The target is the cilium assembly protein DZIP1 N-terminal domain-containing protein from Cucujiformia: MWTDDKWHYDYVRLAWDTGFSFEKCKSSNLDRNKISMIDIETILRERDVGAVDRFIPTIVQYILEEEQAKVLDTNFVKMFRISQLAVEFLLFCKKYLDNTVVLLKKELAKYKEVRVSVTKNIFNYY

The starting design is a 75-residue minibinder: MTPEQRERALELFGELFDAVDEIPSLAKLAAEANRDPSPSPESIEEHEEVKRLMQRIKVKWVIPFVALIEVLESS

Predicted starting complex, target first:
Amino acid sequence: MWTDDKWHYDYVRLAWDTGFSFEKCKSSNLDRNKISMIDIETILRERDVGAVDRFIPTIVQYILEEEQAKVLDTNFVKMFRISQLAVEFLLFCKKYLDNTVVLLKKELAKYKEVRVSVTKNIFNYY
Amino acid sequence: MTPEQRERALELFGELFDAVDEIPSLAKLAAEANRDPSPSPESIEEHEEVKRLMQRIKVKWVIPFVALIEVLESS
Repeated sequence: MWTDDKWHYDYVRLAWDTGFSFEKCKSSNLDRNKISMIDIETILRERDVGAVDRFIPTIVQYILEEEQAKVLDTNFVKMFRISQLAVEFLLFCKKYLDNTVVLLKKELAKYKEVRVSVTKNIFNYY
Repeated sequence: MTPEQRERALELFGELFDAVDEIPSLAKLAAEANRDPSPSPESIEEHEEVKRLMQRIKVKWVIPFVALIEVLESS
């Protein structure tokens, strides 16, 4: 049923076919304050995956100040931004899988409903 | 910034990239899972497994990210 489209699928093709684009960085002026509120030790101890998901949008858009970057190296600033863009792409891939799972579950439920209906009709013939 | 702070920042930067390095492989797994999806428990579980791996990478990236910002702000 789902074998009609046999295409090679990679992350570039996935992004192109779905219209993915990187978001412009529009993080708030006070993203630093939001970062300081993140309690990593508690997240790890309690395995609070929900907290990680809540902080990700702020962190992906965080703008490293140029004065901080001068302390390290300009390449570190670029690599830092690359890591943020890579995570943004990961979030896109996960969103796509979330949507696929929803669709597959709906189709599976319809399939099971048809089986039940057919079984009932057979028994009702009596 | 002290030499200790700089060494710590570089270490955390490496951890960031350790997490990021896994993303292309996960994107490929996601694409392969969608190549021939079917409404079956097996296909659904395959997709869910890739999603769980992606969640692990998000956590693996966030931890050193926050620590790195704290080091940079303390200097």

The binder's two helices lie against a largely helical site. It includes a hydrophobic stretch from target F76 to L108, a neighbouring surface bearing I35, I40, I59 and Y62, and charged residues such as R32, D53 and K105. Both the structures and the effect of each change on binding are computed, not measured. Each candidate makes its substitutions in the binder, starting from the best design so far.

## Candidate 1

Binder L26 grazes target L90, while I69 rests against target I35, Y62 and F80. Do L26T and I69E improve complementarity at the interface?

No, predicted binding worsens sharply, and no reliable bound structure emerges. Burying a charge among the hydrophobic neighbours of position 69 is a likely cause, though L26T may contribute.

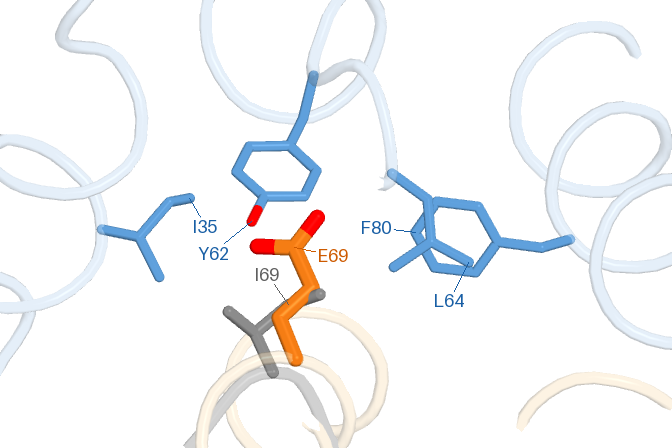
I69E is overlaid beside target I35, Y62, L64 and F80, with the old side chain gray, the new one orange and target residues blue. Dashes in these pictures mark polar contacts in a single prediction; the text counts only contacts that most of the models share.

## Candidate 2

Binder F13 contacts target F76, M79 and F80, the last shared with binder L68. Are F13L and L68T likely to harm binding?

Yes, they are predicted to be very harmful, leaving the binder's placement uncertain. Shrinking both side chains, and making one polar, may leave target F80 poorly covered.

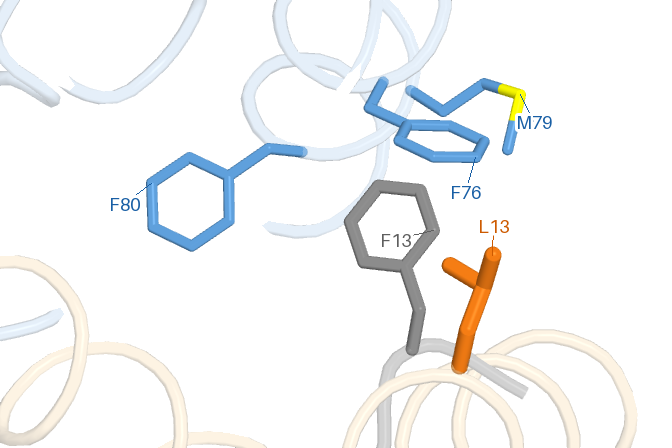
F13L is overlaid beside target F76, M79 and F80.

## Candidate 3

Binder A27 sits against target Y11 and F89, and binder E73 forms a salt bridge with target R32. Is the A27S, E73D variant an improvement or a regression?

A large predicted regression, with no dependable pose. Serine's hydroxyl may suit the aromatic surroundings poorly, or aspartate may be too short to reach R32.

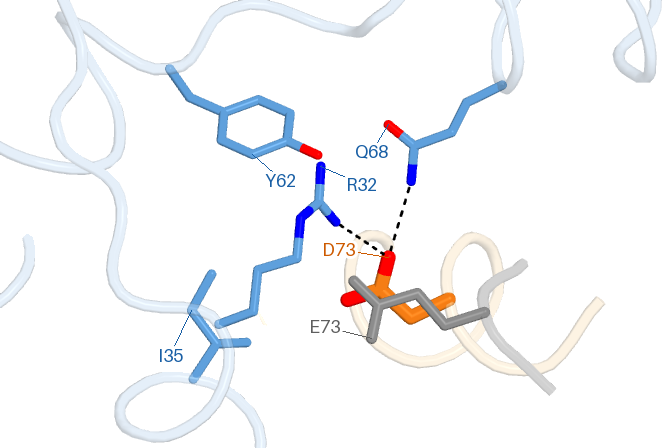
E73D appears with target R32, I35, Y62 and Q68.

## Candidate 4

Binder F17 touches target M79 and S83. Binder K51 lies along target L97 and pairs with the charge of D98. Do F17M and K51L improve the fit?

Yes, predicted binding improves, and both are carried forward. M17 only brushes the old partners, while L51 contacts target K94, L97 and D98. Leucine gives up the salt bridge, but may compensate through nonpolar packing and by removing a positive charge near K94. Either substitution could account for the gain.

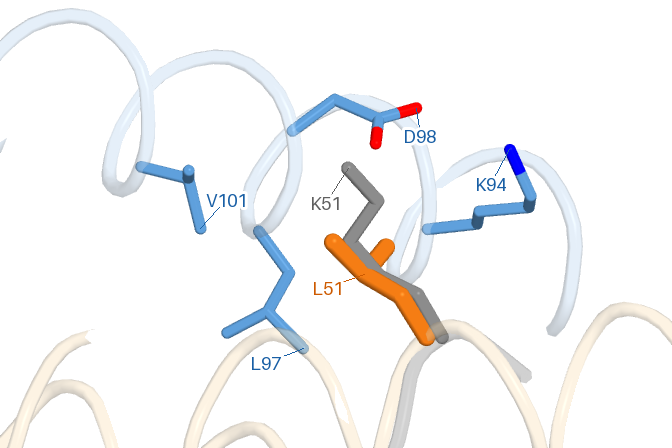
K51L appears with target K94, L97, D98 and V101.

## Candidate 5

Binder R6 hydrogen-bonds to the backbone of target V71 and touches target L72. Binder L51 meets target K94, L97 and D98. Are R6I and L51Y likely to be harmful?

Yes, predicted binding falls steeply, and the binder cannot be placed with confidence. Isoleucine cannot make arginine's hydrogen bond, and tyrosine may be too bulky against the target helix.

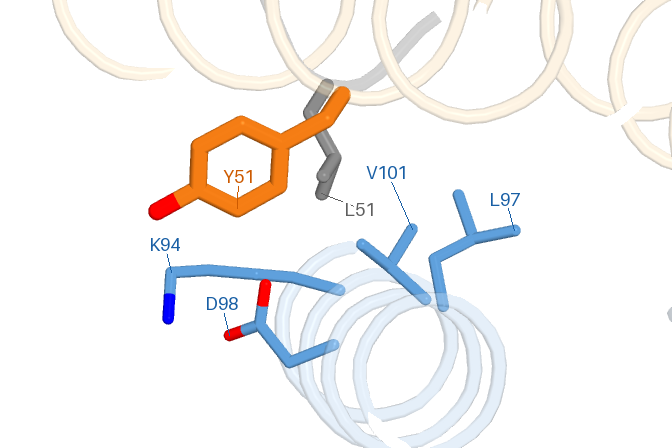
L51Y appears with target K94, L97, D98 and V101.

## Candidate 6

Binder M54 lies against target L90, C93 and K94, and binder I69 against target I35, Y62 and F80. Is M54F with I69E an improvement or a regression?

A severe predicted regression, without a trustworthy pose. The recurrence of I69E strengthens the case against charge there, although a rigid ring at 54 could also crowd the interface.

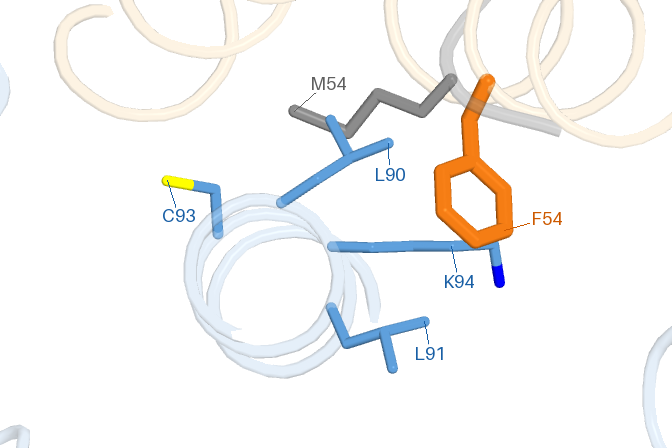
M54F is overlaid beside target L90, L91, C93 and K94.

## Candidate 7

In the best design so far, E70 only skims target I38, and E73 has just marginal contact with target R32, Y62 and Q68. Do E70Q and E73Q improve complementarity?

Yes, modelled binding improves, and both are kept. Q70 hydrogen-bonds to the target backbone at I35 and I38, and Q73 does so at R32. Unlike glutamate, glutamine can donate hydrogen bonds to backbone carbonyls, which plausibly explains the gain.

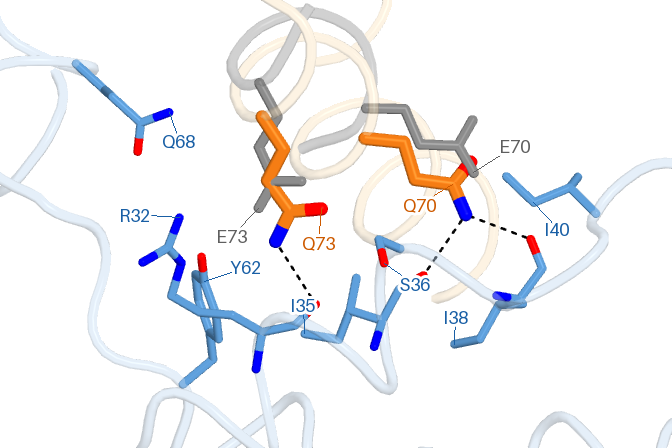
E70Q and E73Q appear with target R32, I35, S36, I38, I40, Y62 and Q68.

## Candidate 8

Binder I23 contacts target A86, V87 and L90, and binder I69 contacts target I35, Y62 and F80. Are I23L and I69V likely to hurt binding?

No, they are predicted to be neutral and are not adopted. V69 keeps the same partners, while L23 loses target V87. Both positions seem to tolerate a similar aliphatic side chain.

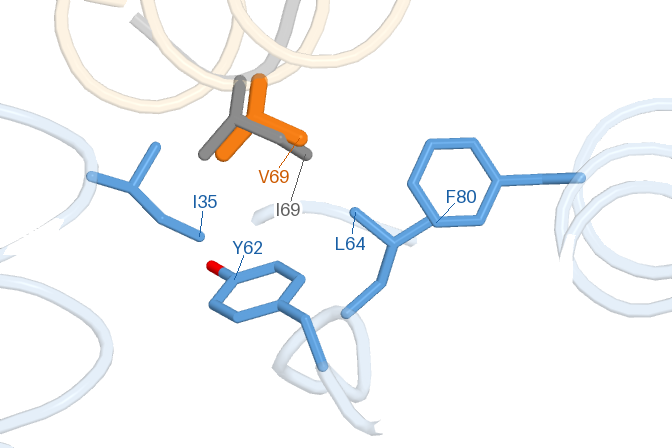
I69V appears with target I35, Y62, L64 and F80.

## Candidate 9

Binder F13 touches target F76 and M79, while Q70 bonds to the target backbone at I35 and I38. Is F13I with Q70T a step forward or back?

Neither: predicted binding is on par, so the design stays as it is. I13 keeps those partners and adds target L72, whereas T70 makes no lasting contact. Added packing may offset the lost hydrogen bonds.

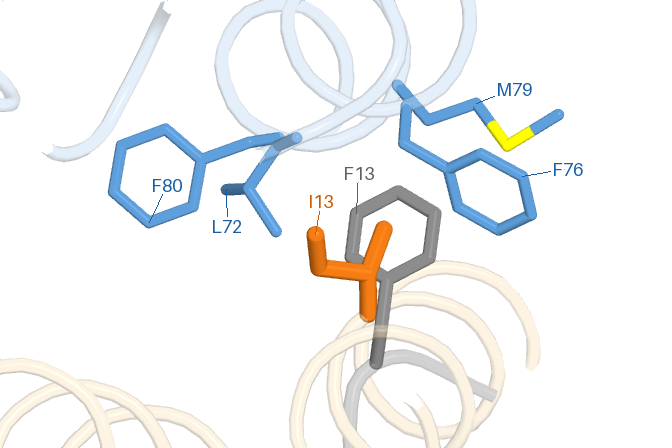
F13I appears with target L72, F76, M79 and F80.

## Candidate 10

Binder F13 meets target F76 and M79, and binder I44 meets target L104 and K105. Do F13Y and I44W make the surfaces more complementary?

No, predicted binding is much worse. Both residues keep their partners, and W44 adds target L108, which binder P41 loses. Binder A30 and E48 also lose some packing. These shifts do not clearly explain so large a drop.

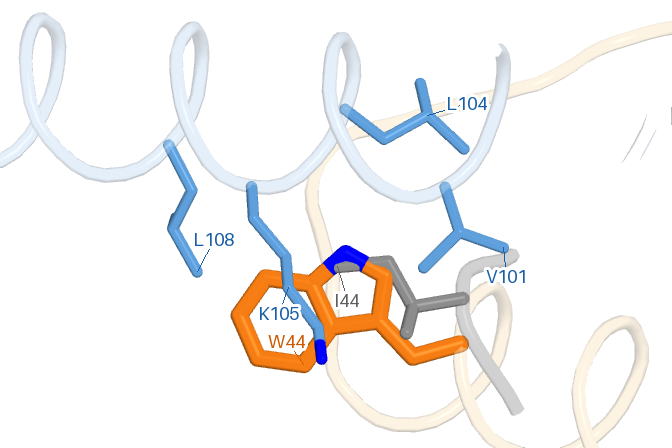
I44W appears with target V101, L104, K105 and L108.

## Candidate 11

Binder M54 contacts target L90, C93 and K94, while binder V59 scarcely reaches target V49 and V52. Are M54V and V59F likely to be harmful?

No, the expected effect is neutral, and neither is retained. V54 loses target C93, while F59 settles against target V49 and V52. Packing gained in one place may balance that lost in the other.

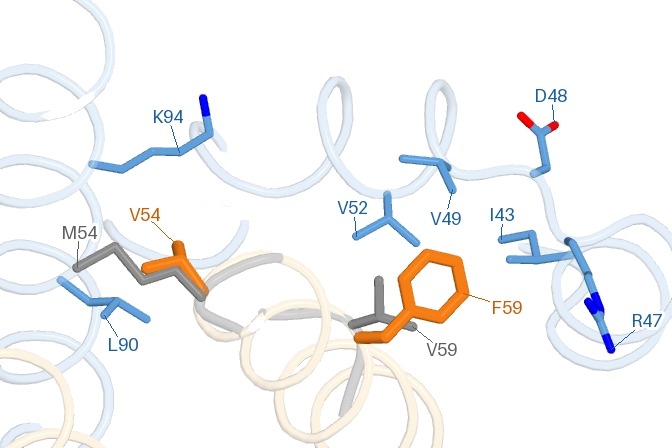
M54V and V59F appear with target I43, R47, D48, V49, V52, L90 and K94.

## Candidate 12

Binder F13 rests on target F76 and M79, and binder F65 on target I59, F80 and Q84. Is the F13M, F65A variant an improvement or a regression?

A predicted improvement, and both are carried forward. M13 reaches target F80 as well as F76 and M79, while A65 retains only F80. Binder L16 also gains contact with F80, and binder V20 with target A86. Removing the bulky rings may let the helices settle more snugly, though the credit cannot be divided.

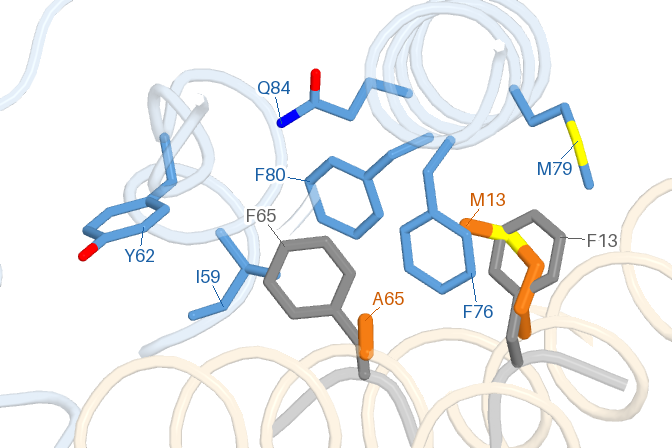
F13M and F65A appear with target I59, Y62, F76, M79, F80 and Q84.

## Candidate 13

Binder A9 touches target L72, and binder I69 now contacts target I35, I59, Y62 and F80. Do A9G and I69Y improve complementarity?

No, computed binding worsens greatly. Neither new residue holds a steady contact with the target. Tyrosine may be too large for the pocket, and glycine may destabilize the first helix.

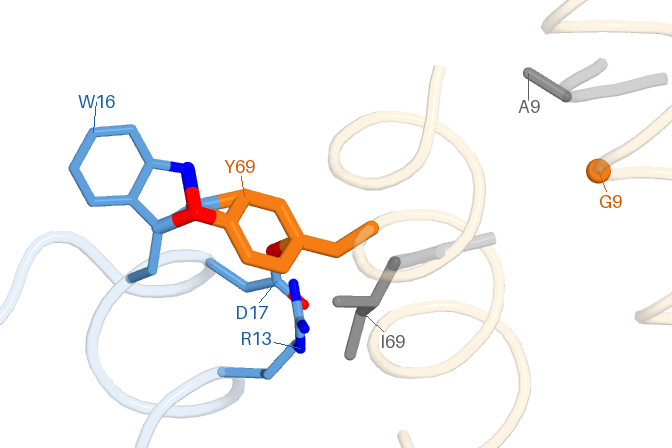
I69Y and A9G are shown in an overlay with target R13, W16 and D17.

## Candidate 14

Binder A31 touches target Y9, and binder V66 lies against target I38, I40 and I59. Are A31R and V66M likely to weaken binding?

No, they are predicted to be neutral and are left behind. R31 forms a salt bridge with target D10, and M66 adds target F55. The new contacts may only just repay the cost of ordering longer, flexible side chains.

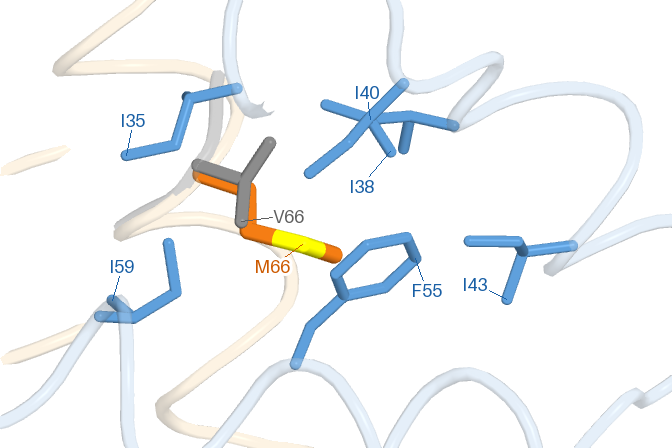
V66M appears with target I35, I38, I40, I43, F55 and I59.

## Candidate 15

Binder N34 touches target Y9 and hydrogen-bonds to target Y11, while binder I57 contacts target L90. Is N34L with I57V better or worse than the best design so far?

Neither: it is modelled as comparable and is not adopted. L34 meets target L14, Y96, L97 and T100, and V57 still reaches L90. Trading a hydrogen bond for nonpolar contact appears roughly even.

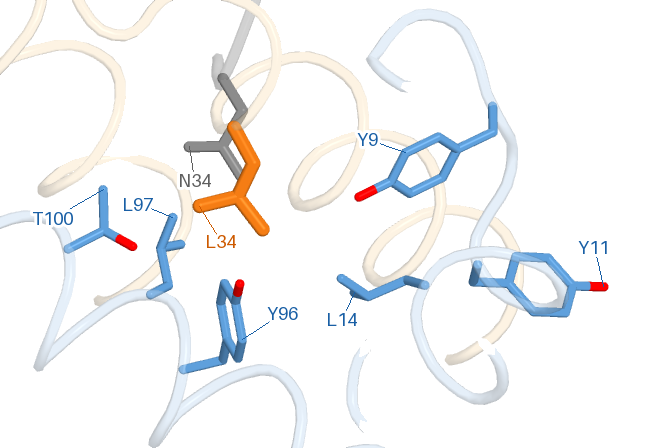
N34L appears with target Y9, Y11, L14, Y96, L97 and T100.

## Candidate 16

Binder N34 engages target Y9 and Y11, and binder P41 rests on target L108. Do N34L and P41E improve the interface?

No, predicted binding is essentially unchanged, and neither is kept. L34 contacts target Y9, Y96, L97 and T100, while E41 exchanges proline's packing for a salt bridge with target K112. These interactions seem worth about as much as those they replace.

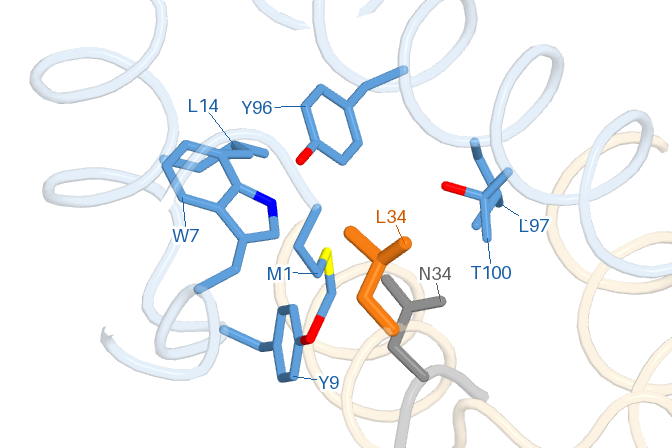
N34L appears with target M1, W7, Y9, L14, Y96, L97 and T100.

## Candidate 17

Binder M17 lightly touches target M79 and S83, and binder I69 sits among target I35, I59, Y62 and F80. Are M17V and I69L likely to do harm?

No, the prediction is neutral, and the design is unchanged. V17 just brushes M79, and L69 keeps all of isoleucine's partners, again suggesting that this pocket accepts various aliphatic shapes.

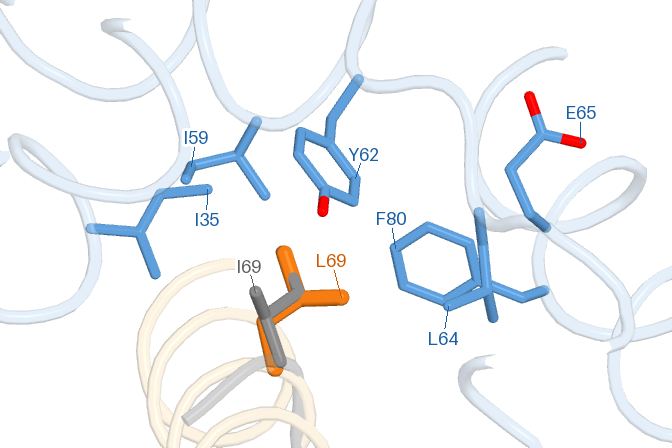
I69L appears with target I35, I59, Y62, L64, E65 and F80.

## The resulting design

The best design overall carries F13M, F17M, K51L, F65A, E70Q and E73Q: MTPEQRERALELMGELMDAVDEIPSLAKLAAEANRDPSPSPESIEEHEEVLRLMQRIKVKWVIPAVALIQVLQSS

Its interface is confidently modelled, and it is predicted to bind far better than the starting design.

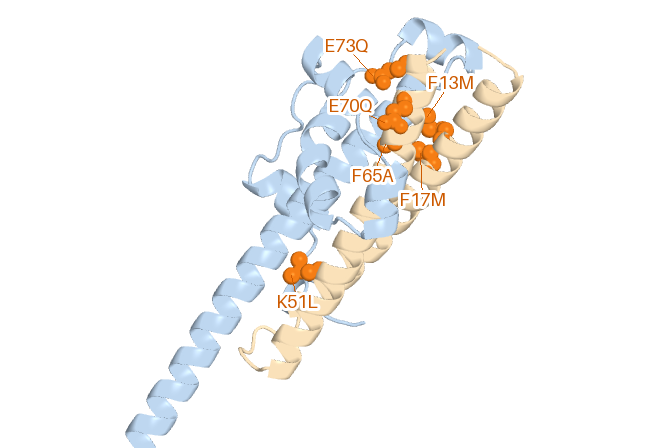
The whole complex shows the target in pale blue and the binder in pale orange, with side chains that differ from the start as orange spheres.

## What the target wants

The predictions favor a long hydrophobic interface. Binder M13, L16, A65 and L68 gather around target F80, while binder I23, M54 and I57 cover target L90, and binder I44, H47 and L51 follow the same helix toward its far end. Binder W61, V62, V66 and I69 surround target I59. W61 also hydrogen-bonds to target S83, and binder E48 and K58 form salt bridges with target K105 and D53, though these three binder positions are untested.

Because the substitutions come in pairs, individual preferences are inferences. In the binder, the predictions favor methionine at 13 together with alanine at 65, leucine at 51 together with methionine at 17, and glutamines at 70 and 73 that can bond to the target backbone. Position 69 suits isoleucine, leucine or valine. Positions 31, 34, 41, 59 and 66 tolerate the changes tried, but their new contacts bring no clear predicted gain.

The clearest thing to avoid is glutamate at 69. The predictions also argue for caution with tyrosine at 13, 51 or 69, tryptophan at 44, glycine at 9, and small polar residues in place of nonpolar ones at 26, 27 or 68.